Designing a minibinder for a Micromonospora WXG100 protein

The surface this binder covers is mostly helical and largely hydrophobic, a stretch of leucine, isoleucine, alanine and aromatic side chains with polar residues among them. It belongs to a WXG100 family type VII secretion target from Micromonospora. Every structure and outcome described here comes from computation, so better and worse refer to predictions, not measured affinities.

Target sequence: MRPLDVDPEQLRLAAGGVQRAGERLEQQWQRLRATADGMGDIFGGDDVGGLIGASYQAAQQIAEQSITSVVAAFAGFGDGLAKMGTAYDEVESRNAALFDRFN

Starting binder, 80 residues: SLVRRQVVDLLRALQDAVRAEGGDSPTTKEQVRKLQEIVEAIERGDSSKAHRAIREAYDVFIKQGDKGIGYLLLALIFLT

In silico complex, binder last:
Amino acid sequence: MRPLDVDPEQLRLAAGGVQRAGERLEQQWQRLRATADGMGDIFGGDDVGGLIGASYQAAQQIAEQSITSVVAAFAGFGDGLAKMGTAYDEVESRNAALFDRFN
Amino acid sequence: SLVRRQVVDLLRALQDAVRAEGGDSPTTKEQVRKLQEIVEAIERGDSSKAHRAIREAYDVFIKQGDKGIGYLLLALIFLT
Repeated sequence: MRPLDVDPEQLRLAAGGVQRAGERLEQQWQRLRATADGMGDIFGGDDVGGLIGASYQAAQQIAEQSITSVVAAFAGFGDGLAKMGTAYDEVESRNAALFDRFN
Repeated sequence: SLVRRQVVDLLRALQDAVRAEGGDSPTTKEQVRKLQEIVEAIERGDSSKAHRAIREAYDVFIKQGDKGIGYLLLALIFLT
């Protein structure tokens, strides 16, 4: 009846954990971004030279795109785990119902 | 400083997310360890060590296929 040693509830718990961790990561990014923006010297643009400002704007866009991609990846992984747990439950429910009919 | 504390908070959230996704695999342990090295350098105020640790972490994540995390880490150099 359960050919794989997979616990659908553990998959859903793992999915929730990954999704919550991704949400926390986004929250910490937003806090850091807000603080850096409020300082006027965004992302520590005091490193060197007169080109730091322009280079920083490019780096900020890359960082924002990167965090968005990372958060989306964690959300997608968690969603996939949750769907996998649901799929296993549906298969087991169908198998149990089938066995009840013939036993 | 506040920025450095918030960078540490971000890195710890990243460690948690990496651990949640990858569990206790050797790959995940290496990723978490490299992120911890950045945290420790920032907490000691050693910017040169923090930048080296960031580059090492970047290399690990890129090698392991995590370009998004790698690029995020590089952007943190401007804050450390």

The binder meets the target with two helices. Helix 1 runs from target Met39 and Thr35, past Leu32 and Leu25, to Phe74 and Phe77. Helix 4 reaches target Trp29, Ala59, Ile62 and Val70, among others. Each candidate is made from the best design so far, called the parent, and compared with it.

1. The pair p.Val7Trp/p.Asp9Gln is predicted to bind far worse than the starting design. On helix 1 of the parent, Val7 rests against target Leu32 and Asp9 forms a salt bridge with target Arg31. The candidate has no reliable pose. Tryptophan may be too large for the valine's space, and glutamine gives up the charge, but the two effects cannot be separated.

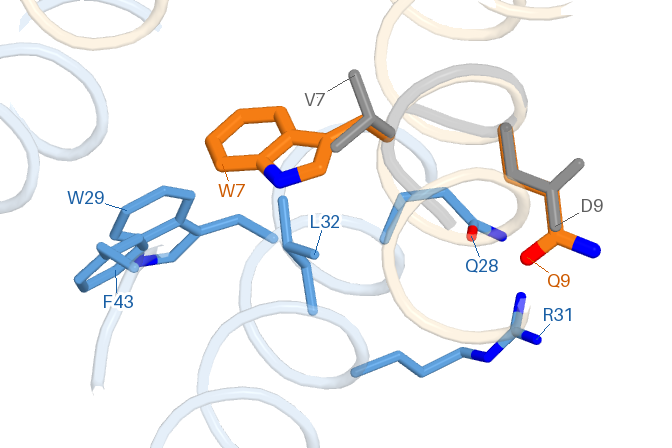
Mutations p.Val7Trp/p.Asp9Gln laid onto the parent's pose near target Trp29, Arg31 and Leu32, with old side chains in gray, new ones in orange and target residues in blue. Only one of the repeated predictions is pictured each time, with dashes for its possible hydrogen bonds; only those that persist from model to model count as bonds in the text.

2. On helix 4, p.Ala75Met/p.Leu79Val scores below the parent. Binder Ala75 only grazes target Ala59 and Ala63, while Leu79 sits against target Leu32. The candidate cannot be placed with confidence, so its contacts are unknown. The shorter valine may fall short of Leu32, or the methionine may fit poorly.

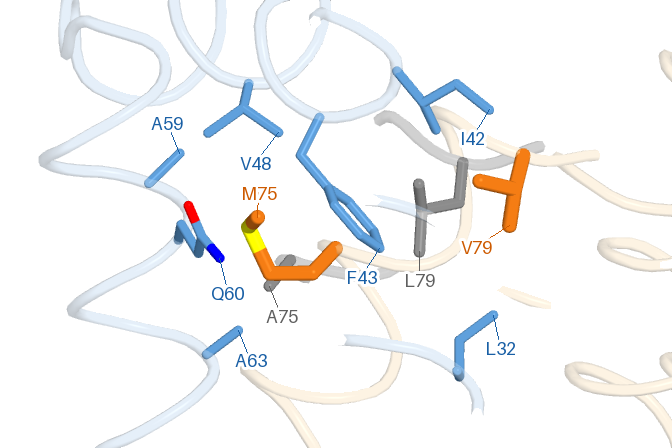
Mutations p.Ala75Met/p.Leu79Val with target Leu32, Phe43, Ala59 and Ala63.

3. With p.Asp16Trp/p.Ala17Met, predicted binding is much worse. The parent's Ala17 nestles against target Ala21 and Phe74, and its Asp16 just brushes that same alanine. No dependable pose emerges after the change. Small side chains let helices approach closely, so the added bulk plausibly holds them apart.

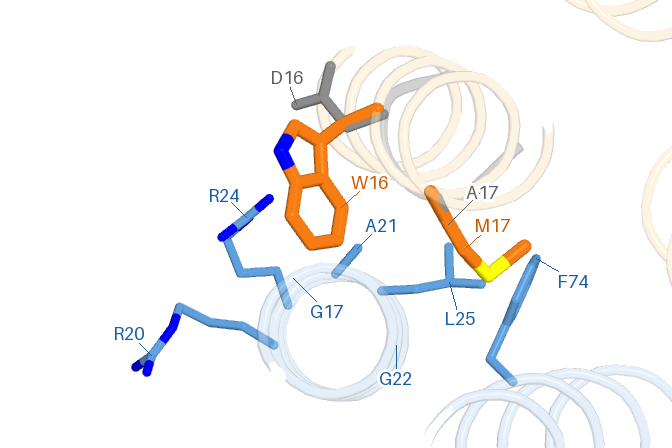
Mutations p.Asp16Trp/p.Ala17Met on the parent's pose, near target Ala21, Arg24, Leu25 and Phe74.

4. The combination p.Val3Leu/p.Gly68Glu is predicted to be harmful. Binder Val3 contacts target Met39, and Gly68 lies at the edge of contact with target Ser66 and Val70. The candidate's placement is uncertain. A longer side chain at position 3 or a new charge near the valine of the target could be responsible.

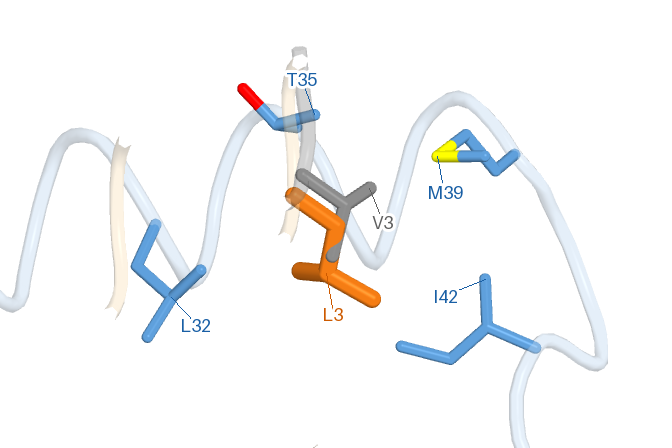
Mutation p.Val3Leu with target Leu32, Thr35, Met39 and Ile42.

5. The single mutation p.Leu2Gln scores about level with the parent. Binder Leu2 leans on target Thr35, and glutamine keeps that contact while adding a hydrogen bond to it. The bond brings no evident gain, perhaps because water satisfies these groups just as well. The parent keeps its leucine.

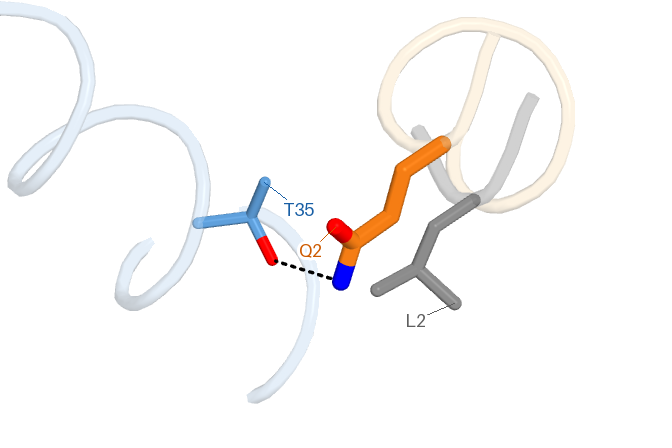
Mutation p.Leu2Gln beside target Thr35.

6. The candidate carrying p.Leu10Met scores far below the parent. Binder Leu10 fits among target Leu25, Gln28 and Trp29, in the middle of helix 1's contact strip, and with methionine there is no convincing pose. Both residues are hydrophobic and similar in size, which suggests that this site depends on leucine's branched shape.

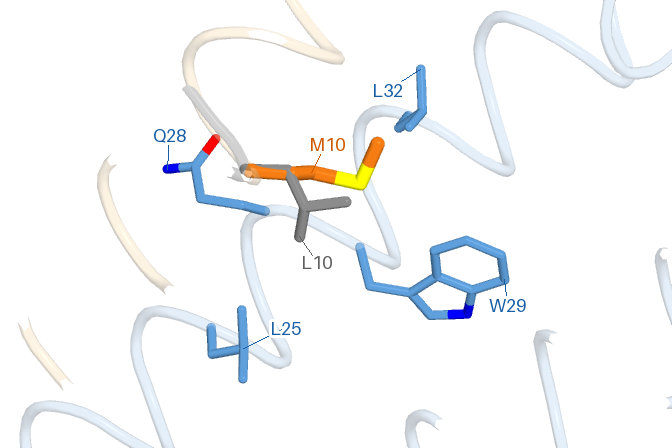
Mutation p.Leu10Met on the parent's pose, among target Leu25, Gln28, Trp29 and Leu32.

7. Together, p.Gln6Val/p.Gly68Val are predicted to be very harmful. The parent's Gln6 lies along target Arg31, Leu32 and Thr35 and hydrogen bonds to the threonine, while Gly68 hardly reaches target Ser66 and Val70. The new contacts are unresolved. Valine's side chain cannot make that hydrogen bond, and a valine at 68 might crowd the target, so either mutation could contribute.

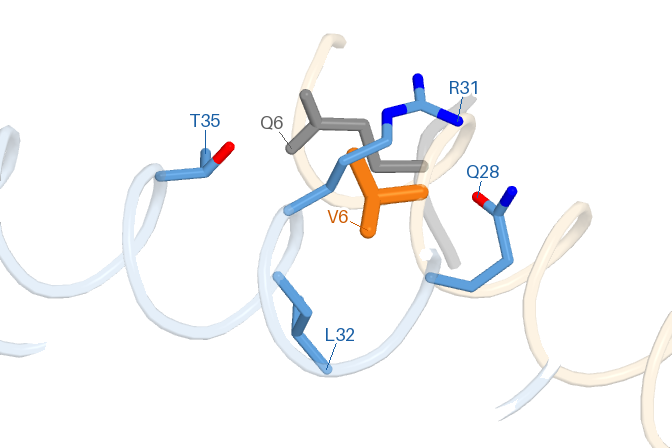
Mutation p.Gln6Val with target Gln28, Arg31, Leu32 and Thr35.

8. A binder with p.Leu72Ser is predicted to bind far worse. Leu72 on helix 4 presses against target Trp29, and the serine version finds no trustworthy pose. A small polar side chain probably cannot replace the hydrophobic cover that leucine gives the indole ring.

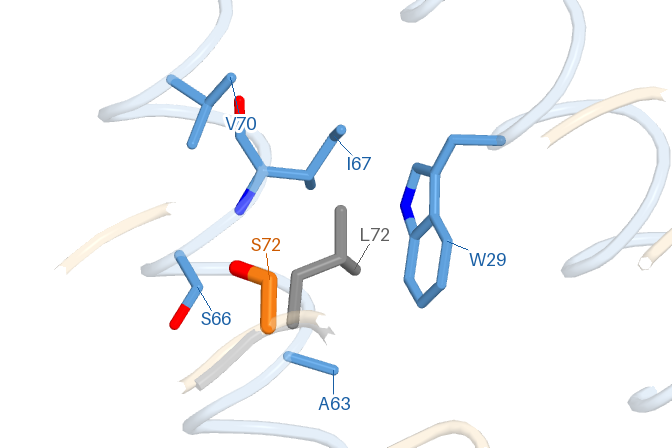
Mutation p.Leu72Ser on the parent's pose, near target Trp29, Ile67 and Val70.

9. The pair p.Val3Leu/p.Asp16Tyr falls far below the parent. Binder Val3 meets target Met39 and Asp16 skims target Ala21, but the candidate cannot be positioned reliably. Both candidates with Leu3 have now fared poorly, as have both with an aromatic residue at 16. That makes each change suspect, although neither is tested alone.

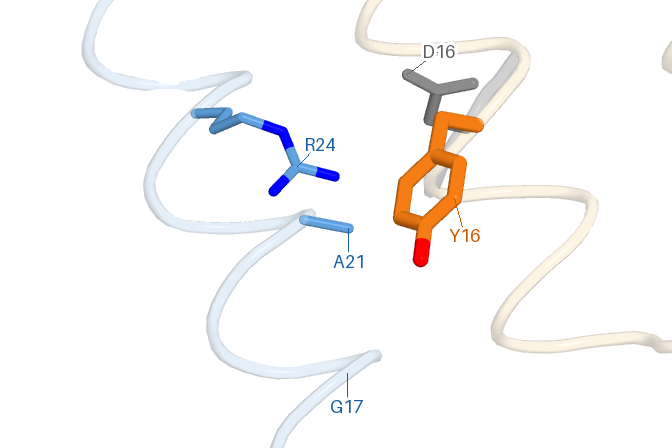
Mutation p.Asp16Tyr on the parent's pose, near target Gly17, Ala21 and Arg24.

10. With p.Val18Leu/p.Glu21Ala, the design is predicted to bind better. Binder Val18 scarcely reaches target Phe74, whereas the longer leucine settles against it. At binder position 21, alanine keeps glutamate's contacts with target Phe74 and Phe77. Fuller packing and the removal of a charge beside two aromatic rings may both help. This candidate becomes the parent.

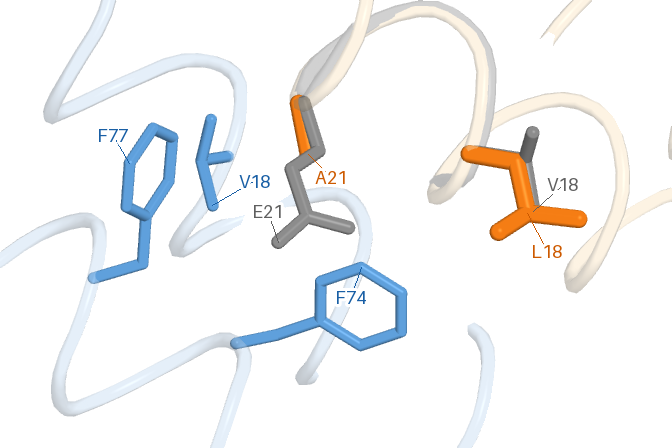
Mutations p.Val18Leu/p.Glu21Ala with target Val18, Phe74 and Phe77.

11. On its own, p.Gly68Asn is predicted to be helpful. Where glycine makes only glancing contact with target Ser66 and Val70, asparagine lies against target Ser66 and Ser69. A modest, neutral polar side chain may suit these serines better than the glutamate or valine tried earlier, though each of those came with a second mutation. Asn68 is carried forward.

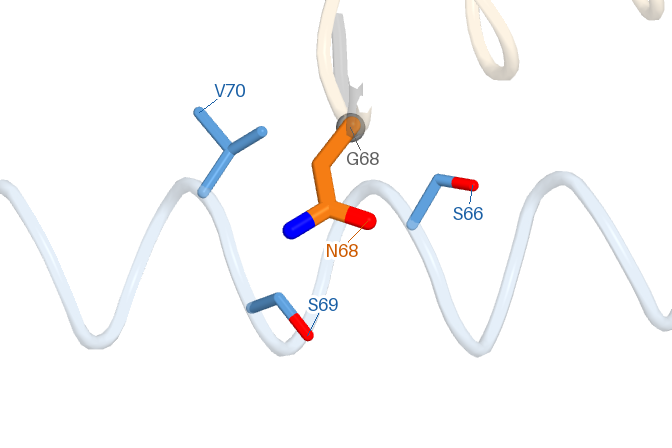
Mutation p.Gly68Asn with target Ser66, Ser69 and Val70.

12. The helix 4 pair p.Tyr71Asp/p.Ala75Tyr scores above the parent. Binder Ala75 contacts only target Ala59 and Ala63, while Tyr75 keeps both, adds Trp29, Tyr56 and Gln60, and hydrogen bonds to the last two. Binder Tyr71 grazes target Ile62 and Ser66 in this parent, and Asp71 rests on Ile62. Elsewhere, binder Leu72 regains its contact with target Trp29, and Asn68 loses target Ser69. Tyr75 looks the likelier source of the gain, offering a ring and hydroxyl that the earlier methionine lacks, but it is not tested alone. Both mutations join the parent.

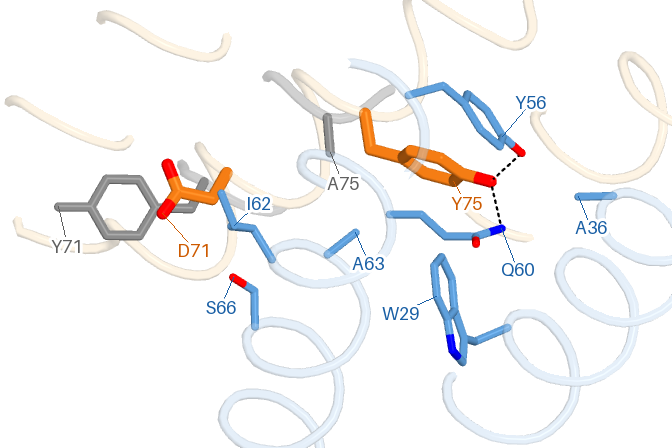
Mutations p.Tyr71Asp/p.Ala75Tyr with target Trp29, Tyr56, Gln60, Ile62 and Ala63.

13. The combination p.Asp9Asn/p.Asp71Leu is predicted to be harmless, with no clear gain. In this parent Asp9 no longer bridges to target Arg31 and merely brushes Gln28, as does asparagine. Binder Leu71 contacts target Ile62 just as aspartate does. Neither position seems to need its charge, and the parent is unchanged.

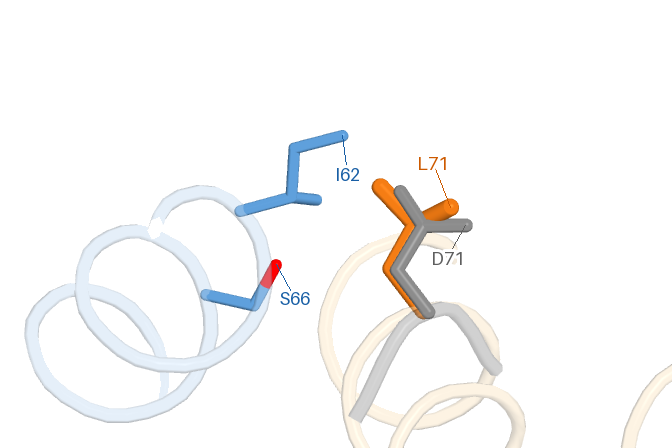
Mutation p.Asp71Leu with target Ile62 and Ser66.

14. Predicted binding stays about the same with p.Gln6Glu/p.Asp9Asn. Binder Glu6 still lies against target Leu32 and Thr35 but loses the hydrogen bond. Position 9 remains marginal beside target Gln28, and binder Val3 picks up target Ala36. Alongside the valine in candidate 7, this hints that reach matters more at position 6 than the hydrogen bond does. Neither mutation is kept.

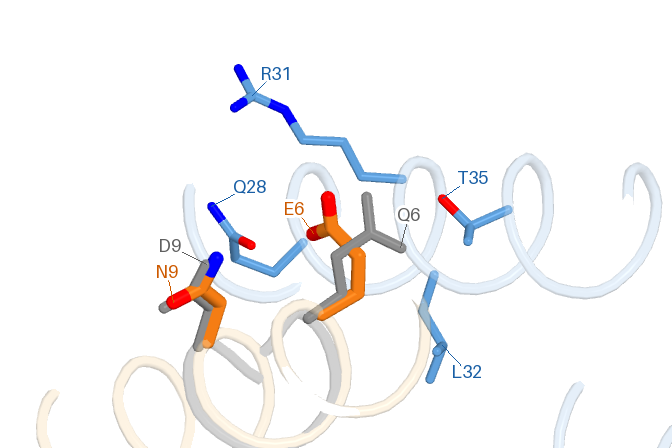
Mutations p.Gln6Glu/p.Asp9Asn with target Gln28, Arg31, Leu32 and Thr35.

15. The candidate with p.Leu18Ile/p.Asn68Tyr is predicted to bind much worse, and it adopts a different pose. Binder Leu18 sits on target Phe74, but Ile18 has no consistent partner. Position 68 leaves target Ser66, with the tyrosine now lying against Phe77 and hydrogen bonding to the backbone of Ala73 and Phe77. Isoleucine's branching or tyrosine's bulk may disfavor the original arrangement, and the new bonds evidently do not compensate.

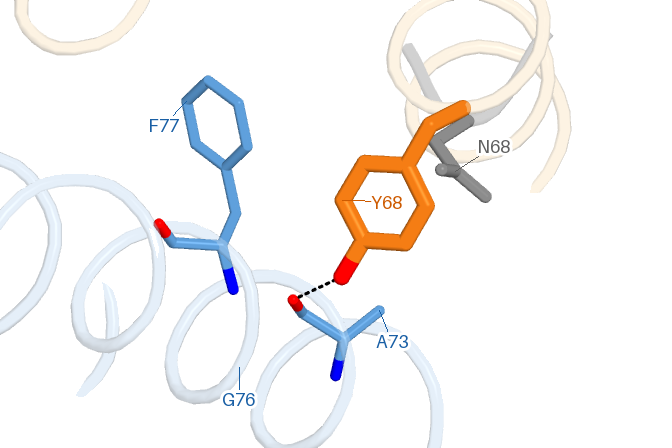
Mutation p.Asn68Tyr, with the parent laid onto the new pose, near target Ala73, Gly76 and Phe77.

16. The pair p.Val39Ile/p.Leu72His scores far below the parent. Binder Val39, on helix 2, has no stable contact with the target, whereas Leu72 lies against target Trp29 and Ile67. The candidate yields no credible pose. A polar histidine in that hydrophobic site is the likelier cause, given the result with serine, though Ile39 could also disturb the binder's fold.

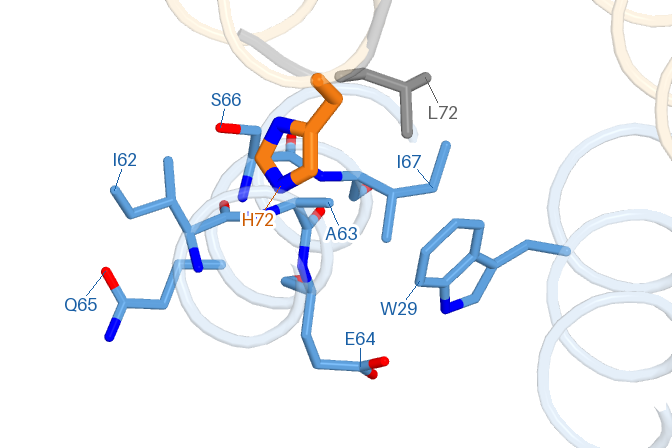
Mutation p.Leu72His on the parent's pose, near target Trp29, Ala63, Ser66 and Ile67.

The best design overall is candidate 12, which carries p.Val18Leu/p.Glu21Ala/p.Gly68Asn/p.Tyr71Asp/p.Ala75Tyr. It is predicted to bind far better than the start, and its interface is modelled with confidence.

Final sequence: SLVRRQVVDLLRALQDALRAAGGDSPTTKEQVRKLQEIVEAIERGDSSKAHRAIREAYDVFIKQGDKNIGDLLLYLIFLT

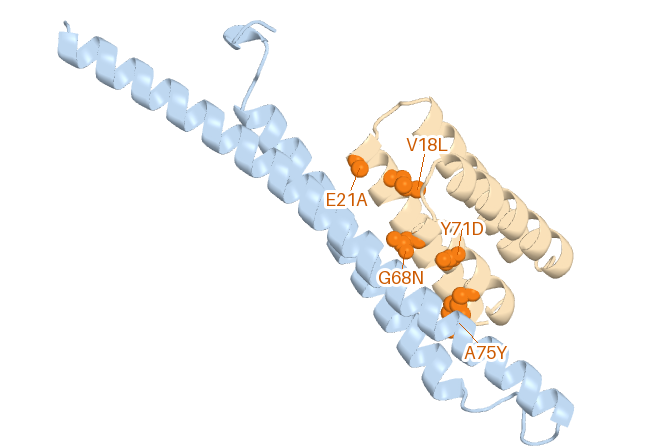
The whole final complex, with the target in pale blue, the binder in pale orange and side chains that differ from the start as orange spheres.

For this target, the predictions favor a closely fitted hydrophobic face. Binder Leu10 and Leu72, both against target Trp29, have the clearest support, since a single substitution at either is very costly. Around target Phe74 and Phe77, the favored binder has leucine at 18 and alanines at 17 and 21. On helix 4, the predictions favor a modest polar asparagine at 68, beside target Ser66, and the design with tyrosine at 75, which both packs and hydrogen bonds at target Tyr56 and Gln60. Binder positions 2, 9 and 71 appear more tolerant, and position 6 accepts glutamine or glutamate.

The predictions argue against methionine at binder position 10 and polar residues at 72. Less certainly, because the evidence comes from paired mutations, they also disfavor extra bulk at 3, 7, 16 and 17, shorter side chains at 6 and 79, and glutamate, valine or tyrosine at 68.